The target was a bacterial plasmid stabilization protein.

Target sequence: MVIWSEPAKDDLRQIYDYIARGSHYYAEQTVAELIEKTEPIESFPFMGRVVPELMEENVREILSSSYRIIYEILPDLISVLAVIHTKRDFDSAFEDRRPSPVA

Starting minibinder sequence: MSSEELFAMEFILLLIDGAEIGGLPPEFIEKMKRKLEEVKKKYPGDAEAMNRAFEELKREFKEEREKR

The predicted pose of the binder on its target:
């Protein structure tokens, strides 16, 4: 099962708002495309590449438009953690996107 | 409901969230919410019919975007 974290949905809202300043049509299409790109992950969890900044086998990315869709493979689900523009600094954009480990 | 049906249902819910974020008309969004509830009630025990209904809902989202 693929779910989107609330921060990842907030990323979509920010992406929409940014693009919509120039084109509501393009903003609508971009948000829809980003969501639809995650549908195959349910069947093919490892289809994305390992995020090079993290080098963790279970944290992967796929590219759509100019965005990186970052997801984590967990035992019972797959969680989309962030949607980050390819030109943004990854460390800054991805800060605090992982749930804290339960000790 | 099977794991595949649960996944398809959760994906439709995500598409509804995306349509709200993407500014699709509220009347379209409410229609899709209503249709999803109808599918959940109408086809229990018939996975093929339910999956076909979910695929039709996904197609409706794409068609609505293409009109705009």
């Amino acid at each position: 099962m693929v779910i989107w974290s609330e921060p990842a949905k907030d990323d979509l809202r920010q992406i929409y708002d940014y693009i919509a300043r120039g084109s509501h049509y393009y903003a609508e299409q971009t948000v829809a495309e980003l969501i639809e790109k995650t549908e195959p992950i349910e069947s093919f969890p490892f289809m994305g590449r390992v995020v090079p900044e993290l080098m963790e086998e279970n944290v992967r990315e796929i590219l759509s438009s100019s965005y990186r869709i970052i997801y984590e493979i967990l035992p019972d689900l797959i969680s989309v953690l962030a949607v980050i523009h390819t030109k943004r600094d990854f460390d800054s954009a991805f800060e605090d996107r992982r749930p804290s480990p339960v000790a | 409901m099977s794991s595949e049906e649960l996944f398809a249902m959760e994906f439709i819910l995500l598409l509804i969230d995306g349509a709200e974020i993407g500014g699709l008309p509220p009347e379209f969004i409410e229609k899709m919410k209503r249709k999803l509830e109808e599918v959940k009630k109408k086809y229990p025990g018939d996975a093929e019919a339910m999956n076909r209904a979910f695929e039709e809902l996904k197609r409706e989202f794409k068609e609505e975007r293409e009109k705009r």

All structures and outcomes described here were computed for the binding interface, not measured.

## Round 1: G18A

G18A rendered the binder less potent in the prediction than the starting design. Gly18, in the binder's first helix, had only grazed target Val31 and Ile35, and the alanine variant could not be placed reliably. There may have been too little room for even a methyl group.

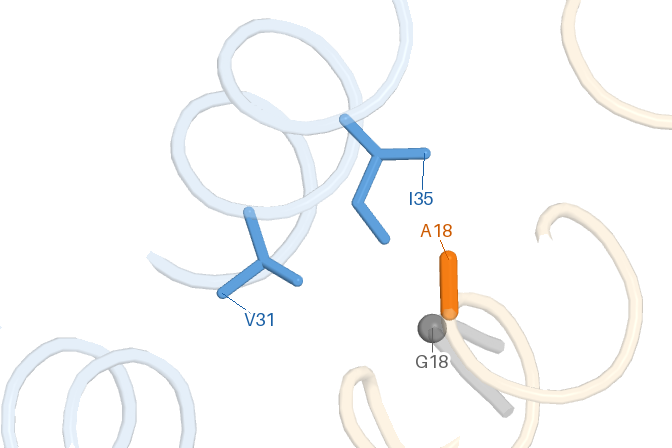
G18A laid onto the earlier pose, with the old residue gray, the new one orange, and target Val31 and Ile35 blue. Dashes in these pictures mark polar contacts in a single prediction; the text follows the consensus of the predictions, so the two can differ.

## Round 2: F7D

Consider F7D, which helped predicted binding and became the incumbent. In the first helix, Phe7 had rested against target Met1, Val2, Glu39 and Glu42. Aspartate kept the Met1 and Glu42 contacts and hydrogen-bonded to the Met1 backbone. Its smaller size or the new bond apparently outweighed having a negative charge near Glu42.

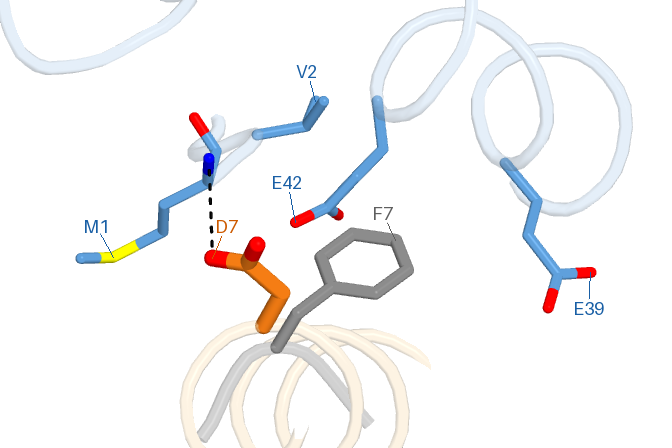
F7D with target Met1, Val2, Glu39 and Glu42.

## Round 3: R65M

With R65M in place, predicted binding fell sharply. Arg65, in the binder's third helix, had lain against target Ala32 and formed a salt bridge with Glu36. Methionine has no charged or strongly polar tip to offer this acidic surface, which may be why no dependable complex emerged.

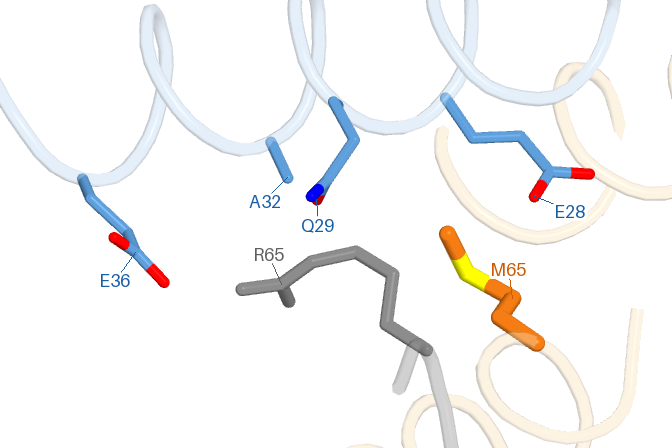
R65M with target Glu28, Gln29, Ala32 and Glu36.

## Round 4: K62T

When K62T was modelled, it came out far behind the incumbent. Lys62 in the third helix had only brushed target Glu36, yet the variant had no trustworthy binding position. So slight a contact did not explain the loss, though threonine both removes a positive charge and suits helices poorly.

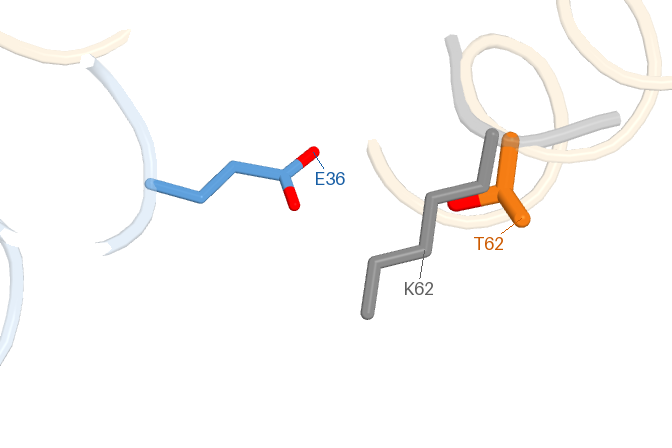
K62T laid onto the earlier pose, beside target Glu36.

## Round 5: F11Y

The F11Y replacement enhanced predicted affinity and was carried forward. In the incumbent's first helix, Phe11 had touched target Ile35 and Glu39, whereas tyrosine touched only Glu39. The contacts did not account for the gain, although a ring bearing a hydroxyl may suit this partly charged patch.

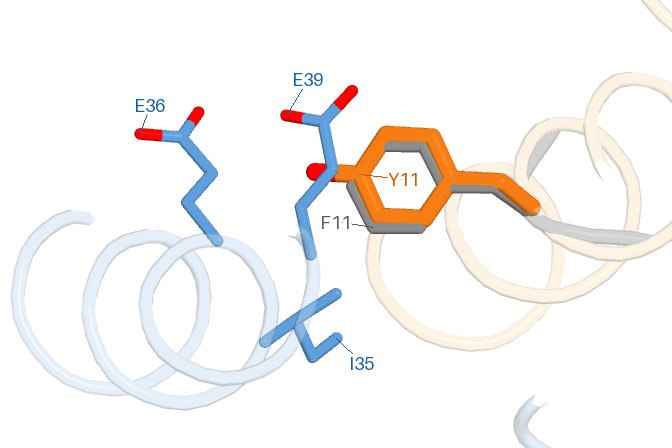
F11Y with target Ile35, Glu36 and Glu39.

## Round 6: G22M

G22M made the binder more potent in the model and joined the incumbent. Gly22, in the first helix, had scarcely reached target Tyr16 and Glu28. Methionine packed against both and against Val31, while its backbone hydrogen-bonded to Tyr16.

Nearby, binder Ile21 traded target Val31 for Tyr16, and binder Asp17 settled against target Lys9. The long, flexible side chain probably filled space that glycine had left empty.

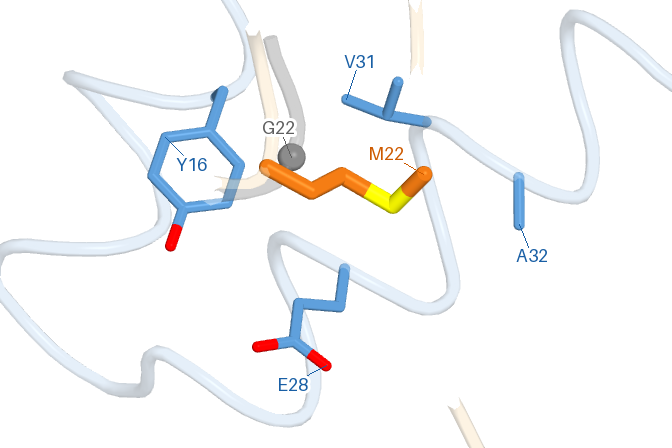
G22M with target Tyr16, Glu28, Val31 and Ala32.

## Round 7: D7Y

Consider D7Y, which hurt predicted binding, so Asp7 stayed. Tyrosine touched target Met1, Val2 and Glu42 and exchanged the hydrogen bond to the Met1 backbone for one to the Glu39 backbone. Binder Asp17 also lost its packing against target Lys9. Since both tyrosine and phenylalanine trailed aspartate, a bulky ring seemed unwelcome here, even one that removed a charge repulsion.

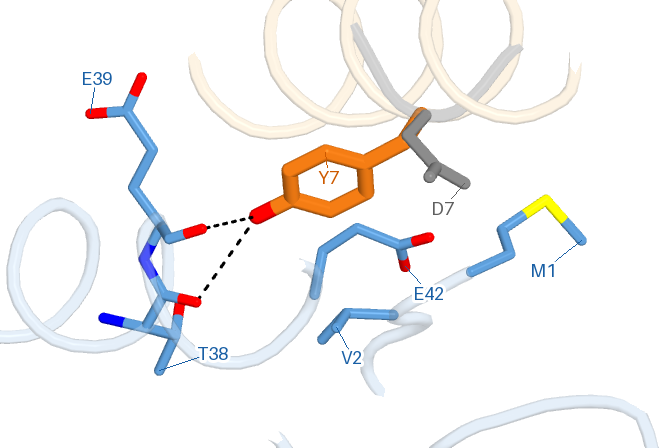
D7Y with target Met1, Val2, Thr38, Glu39 and Glu42.

## Round 8: G18Y

With G18Y in place, computed binding dropped steeply. Binder Gly18 had made only glancing contact with target Ile35, and the tyrosine variant found no convincing fit. Alanine had been harmful and this much larger residue was more so, suggesting that the helix passed too close to the target to admit a side chain.

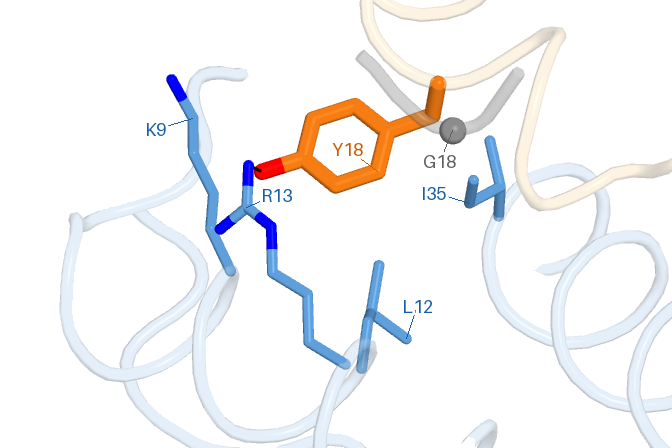
G18Y with target Lys9, Leu12, Arg13 and Ile35.

## Round 9: L14R

Once modelled, L14R finished behind the incumbent. Leu14, midway along the first helix, had covered target Trp4 and Ile35. Arginine kept Trp4 but left Ile35, packing against Val2, hydrogen-bonding to the Val2 backbone and Thr38, and forming a salt bridge with Glu42.

Binder Tyr11 and Asp17 also gained contacts with target Glu36 and Trp4, respectively. These additions apparently could not repay the cost of putting a charge on a hydrophobic patch.

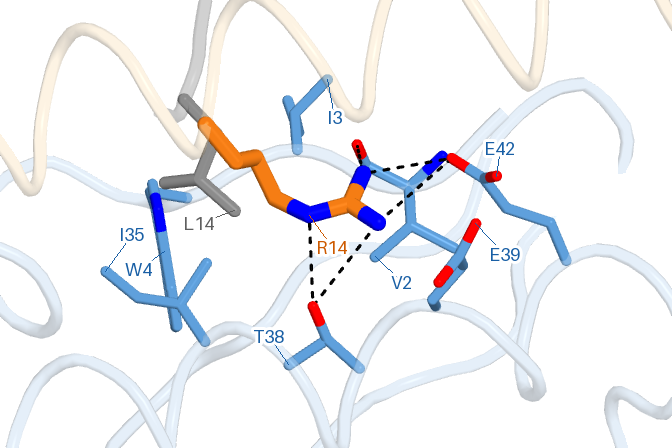
L14R with target Val2, Trp4, Ile35, Thr38 and Glu42.

## Round 10: Y11M

The Y11M replacement greatly reduced predicted affinity. By this stage, binder Tyr11 lay against both target Ile35 and Glu39. Methionine retained only Glu39, which binder Phe54 now also touched. Tyrosine had won its place without the Ile35 contact, so the missing aromatic ring seemed a likelier cause than that lost contact alone.

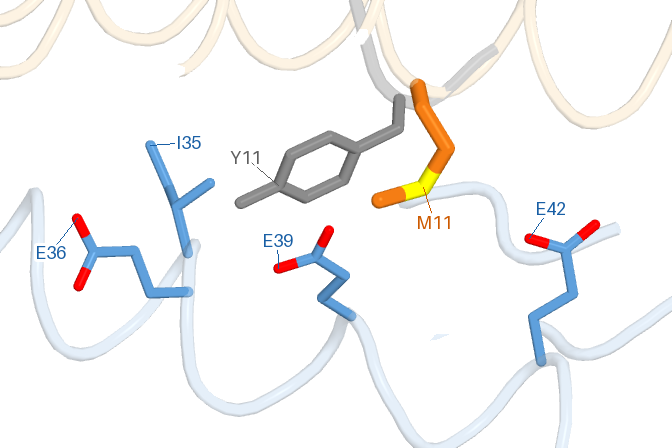
Y11M with target Ile35, Glu36, Glu39 and Glu42.

## Round 11: R68N

R68N left the binder neither more nor less potent in the prediction and was not kept. Arg68, in the loop at the binder's end, had leaned on target Glu28 and formed a salt bridge with it, while asparagine hardly reached it. A salt bridge at a chain end may be worth little, because such residues are often mobile and surrounded by water.

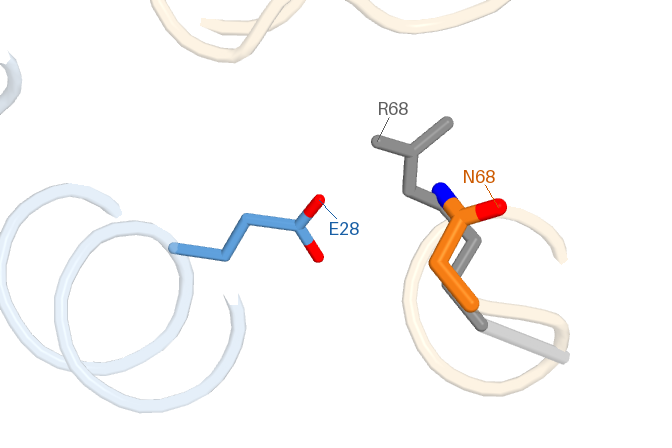
R68N with target Glu28.

## Round 12: D7G

Consider D7G, which helped modelled binding and became the incumbent. Glycine gave up the hydrogen bond to the backbone of target Met1 and only skimmed Met1 and Glu42, but it also removed the negative charge beside Glu42. With both aromatic residues behind aspartate, and aspartate behind glycine, position 7 appeared to benefit more from shedding bulk and repulsion than from making contacts.

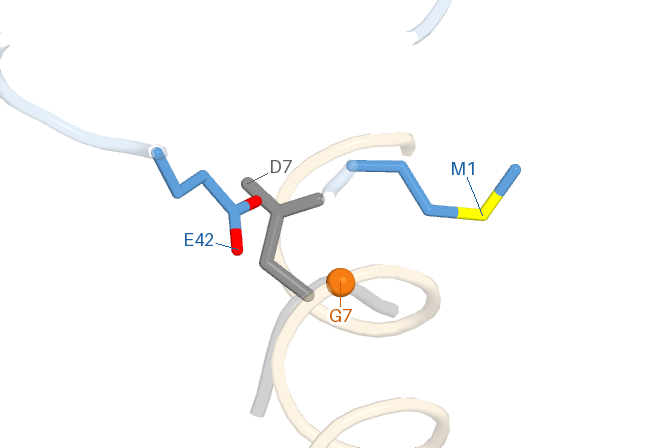
D7G with target Met1 and Glu42.

## Round 13: L14I

With L14I in place, predicted binding stayed level, and the incumbent kept Leu14. Isoleucine preserved the packing against target Trp4 and Ile35 and added a contact with Lys9. The patch seemed to accept either branching pattern in a hydrophobic side chain of this size.

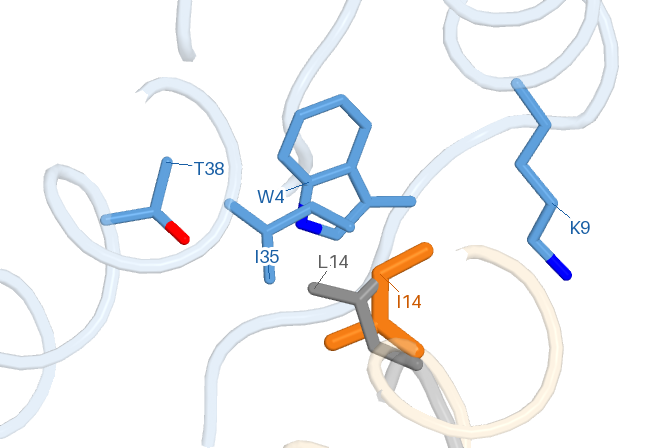
L14I with target Trp4, Lys9, Ile35 and Thr38.

## Round 14: F54K

When F54K was modelled, it came out ahead of the incumbent and took its place. Phe54, in the third helix, had made no consistent contact with the target, whereas lysine formed a salt bridge with target Glu39.

Binder Lys58 also gained packing against Glu39, although the like charge of binder Glu55 came close to it too. At target Met1, binder Leu6 took over from Glu10. The gain plausibly came from giving an acidic stretch of the target another positive partner.

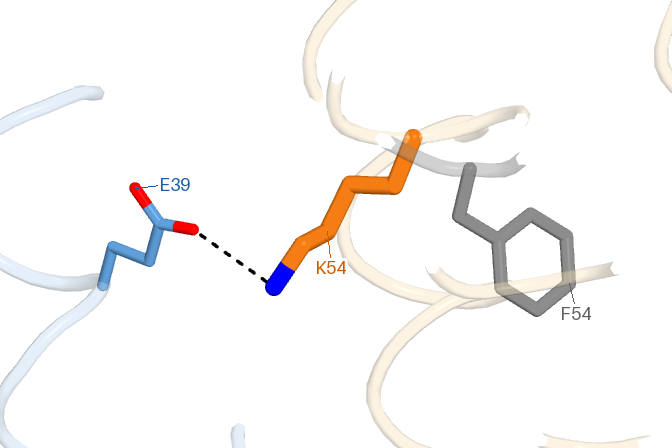
F54K with target Glu39.

## Round 15: R65Y

The R65Y replacement was neutral for predicted affinity, so Arg65 remained. Arginine had hydrogen-bonded to target Gln29, touched Ala32 and paired with Glu36. Tyrosine lost the polar bonds but lay against Gln29 and Ala32. The salt bridge therefore seemed dispensable, with a broad ring perhaps compensating in a way that methionine had not in an earlier incumbent.

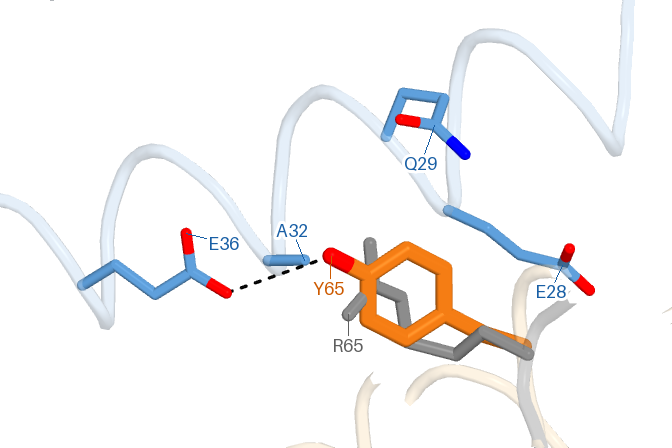
R65Y with target Glu28, Gln29, Ala32 and Glu36.

## Round 16: F61D

F61D rendered the binder far less potent in the model. Phe61, in the third helix, had made only marginal contact with target Ala32, yet the variant's placement on the target became uncertain. The ring may have supported the binder's own fold, and aspartate may also have been repelled by the acidic target helix.

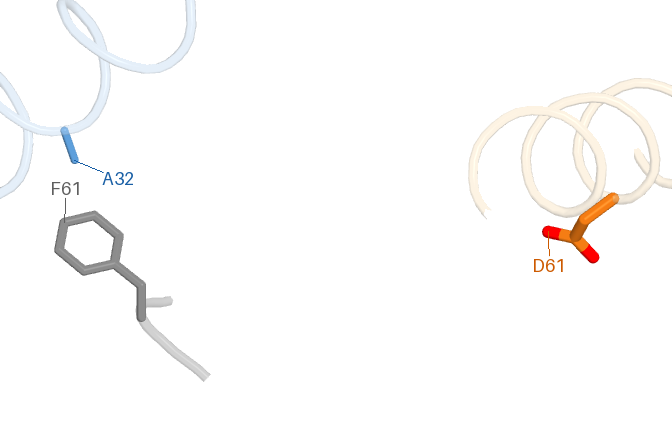
F61D laid onto the earlier pose, beside target Ala32.

## Round 17: L6R

Consider L6R, which made no appreciable difference to predicted binding and was not adopted. Near the start of the first helix, leucine and arginine both rested against target Met1. The hydrocarbon stem of arginine probably supplied much the same contact as leucine.

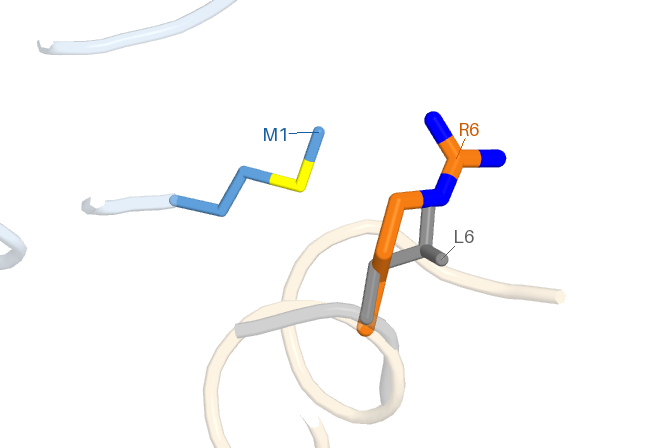
L6R with target Met1.

## Round 18: L14R

With L14R in place, this time alongside Gly7 and Lys54, predicted binding fell far below the incumbent's. Arginine again abandoned target Ile35, packed against Val2 and Trp4, and hydrogen-bonded to Thr38 and the Val2 backbone. Binder Glu10 regained contact with target Met1. The salt bridge to target Glu42 seen in round 9 was absent, which may have left the charge less well compensated and deepened the loss.

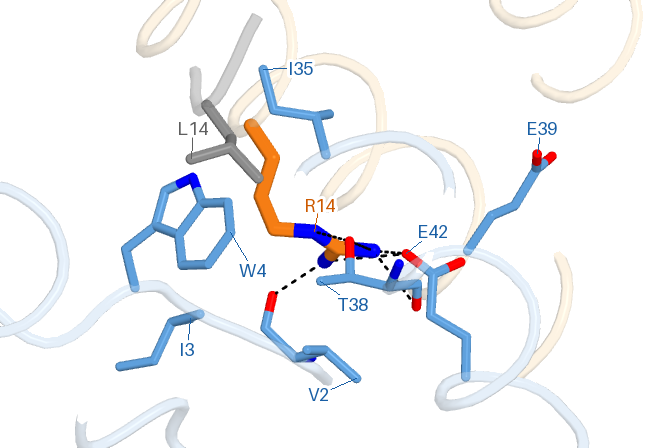
L14R with target Val2, Trp4, Ile35, Thr38 and Glu42.

## The resulting design and the target's preferences

The best design was the incumbent from round 14. It differed from the start by F7G, F11Y, G22M and F54K, ranked far above it in predicted binding, and had a confidently modelled interface.

Final sequence: MSSEELGAMEYILLLIDGAEIMGLPPEFIEKMKRKLEEVKKKYPGDAEAMNRAKEELKREFKEEREKR

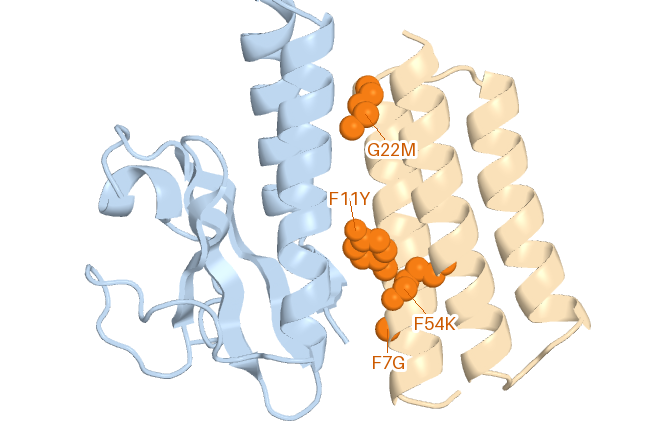
The whole final complex, with the target pale blue, the binder pale orange, and side chains that differ from the start as orange spheres.

The predictions favored a largely hydrophobic face on the binder's first helix. That meant an aromatic residue, preferably tyrosine, at position 11 against target Ile35 and Glu39, leucine or isoleucine at 14 against Trp4 and Ile35, and methionine at 22 against Tyr16, Glu28, Val31 and Ala32. Binder Ile21 also covered target Leu12, Arg13 and Tyr16, and binder Asp17 paired with target Lys9, though neither was varied. Glycine was the best residue tried at binder positions 7 and 18.

On the third helix, the predictions favored positive charge facing the target's glutamates, with binder Lys54 joining Lys58 at target Glu39. Binder position 65 accepted arginine or tyrosine, and Phe61 and Lys62 were worth keeping despite their slight contacts. Positions 6 and 68 tolerated the one replacement tried at each.

The changes to avoid, according to the models, were aromatic bulk at binder position 7, a side chain at 18, arginine at 14, methionine at 11 or 65, aspartate at 61 and threonine at 62. Matching each side chain's size and polarity to its patch of the target appeared to matter more than adding hydrogen bonds or salt bridges.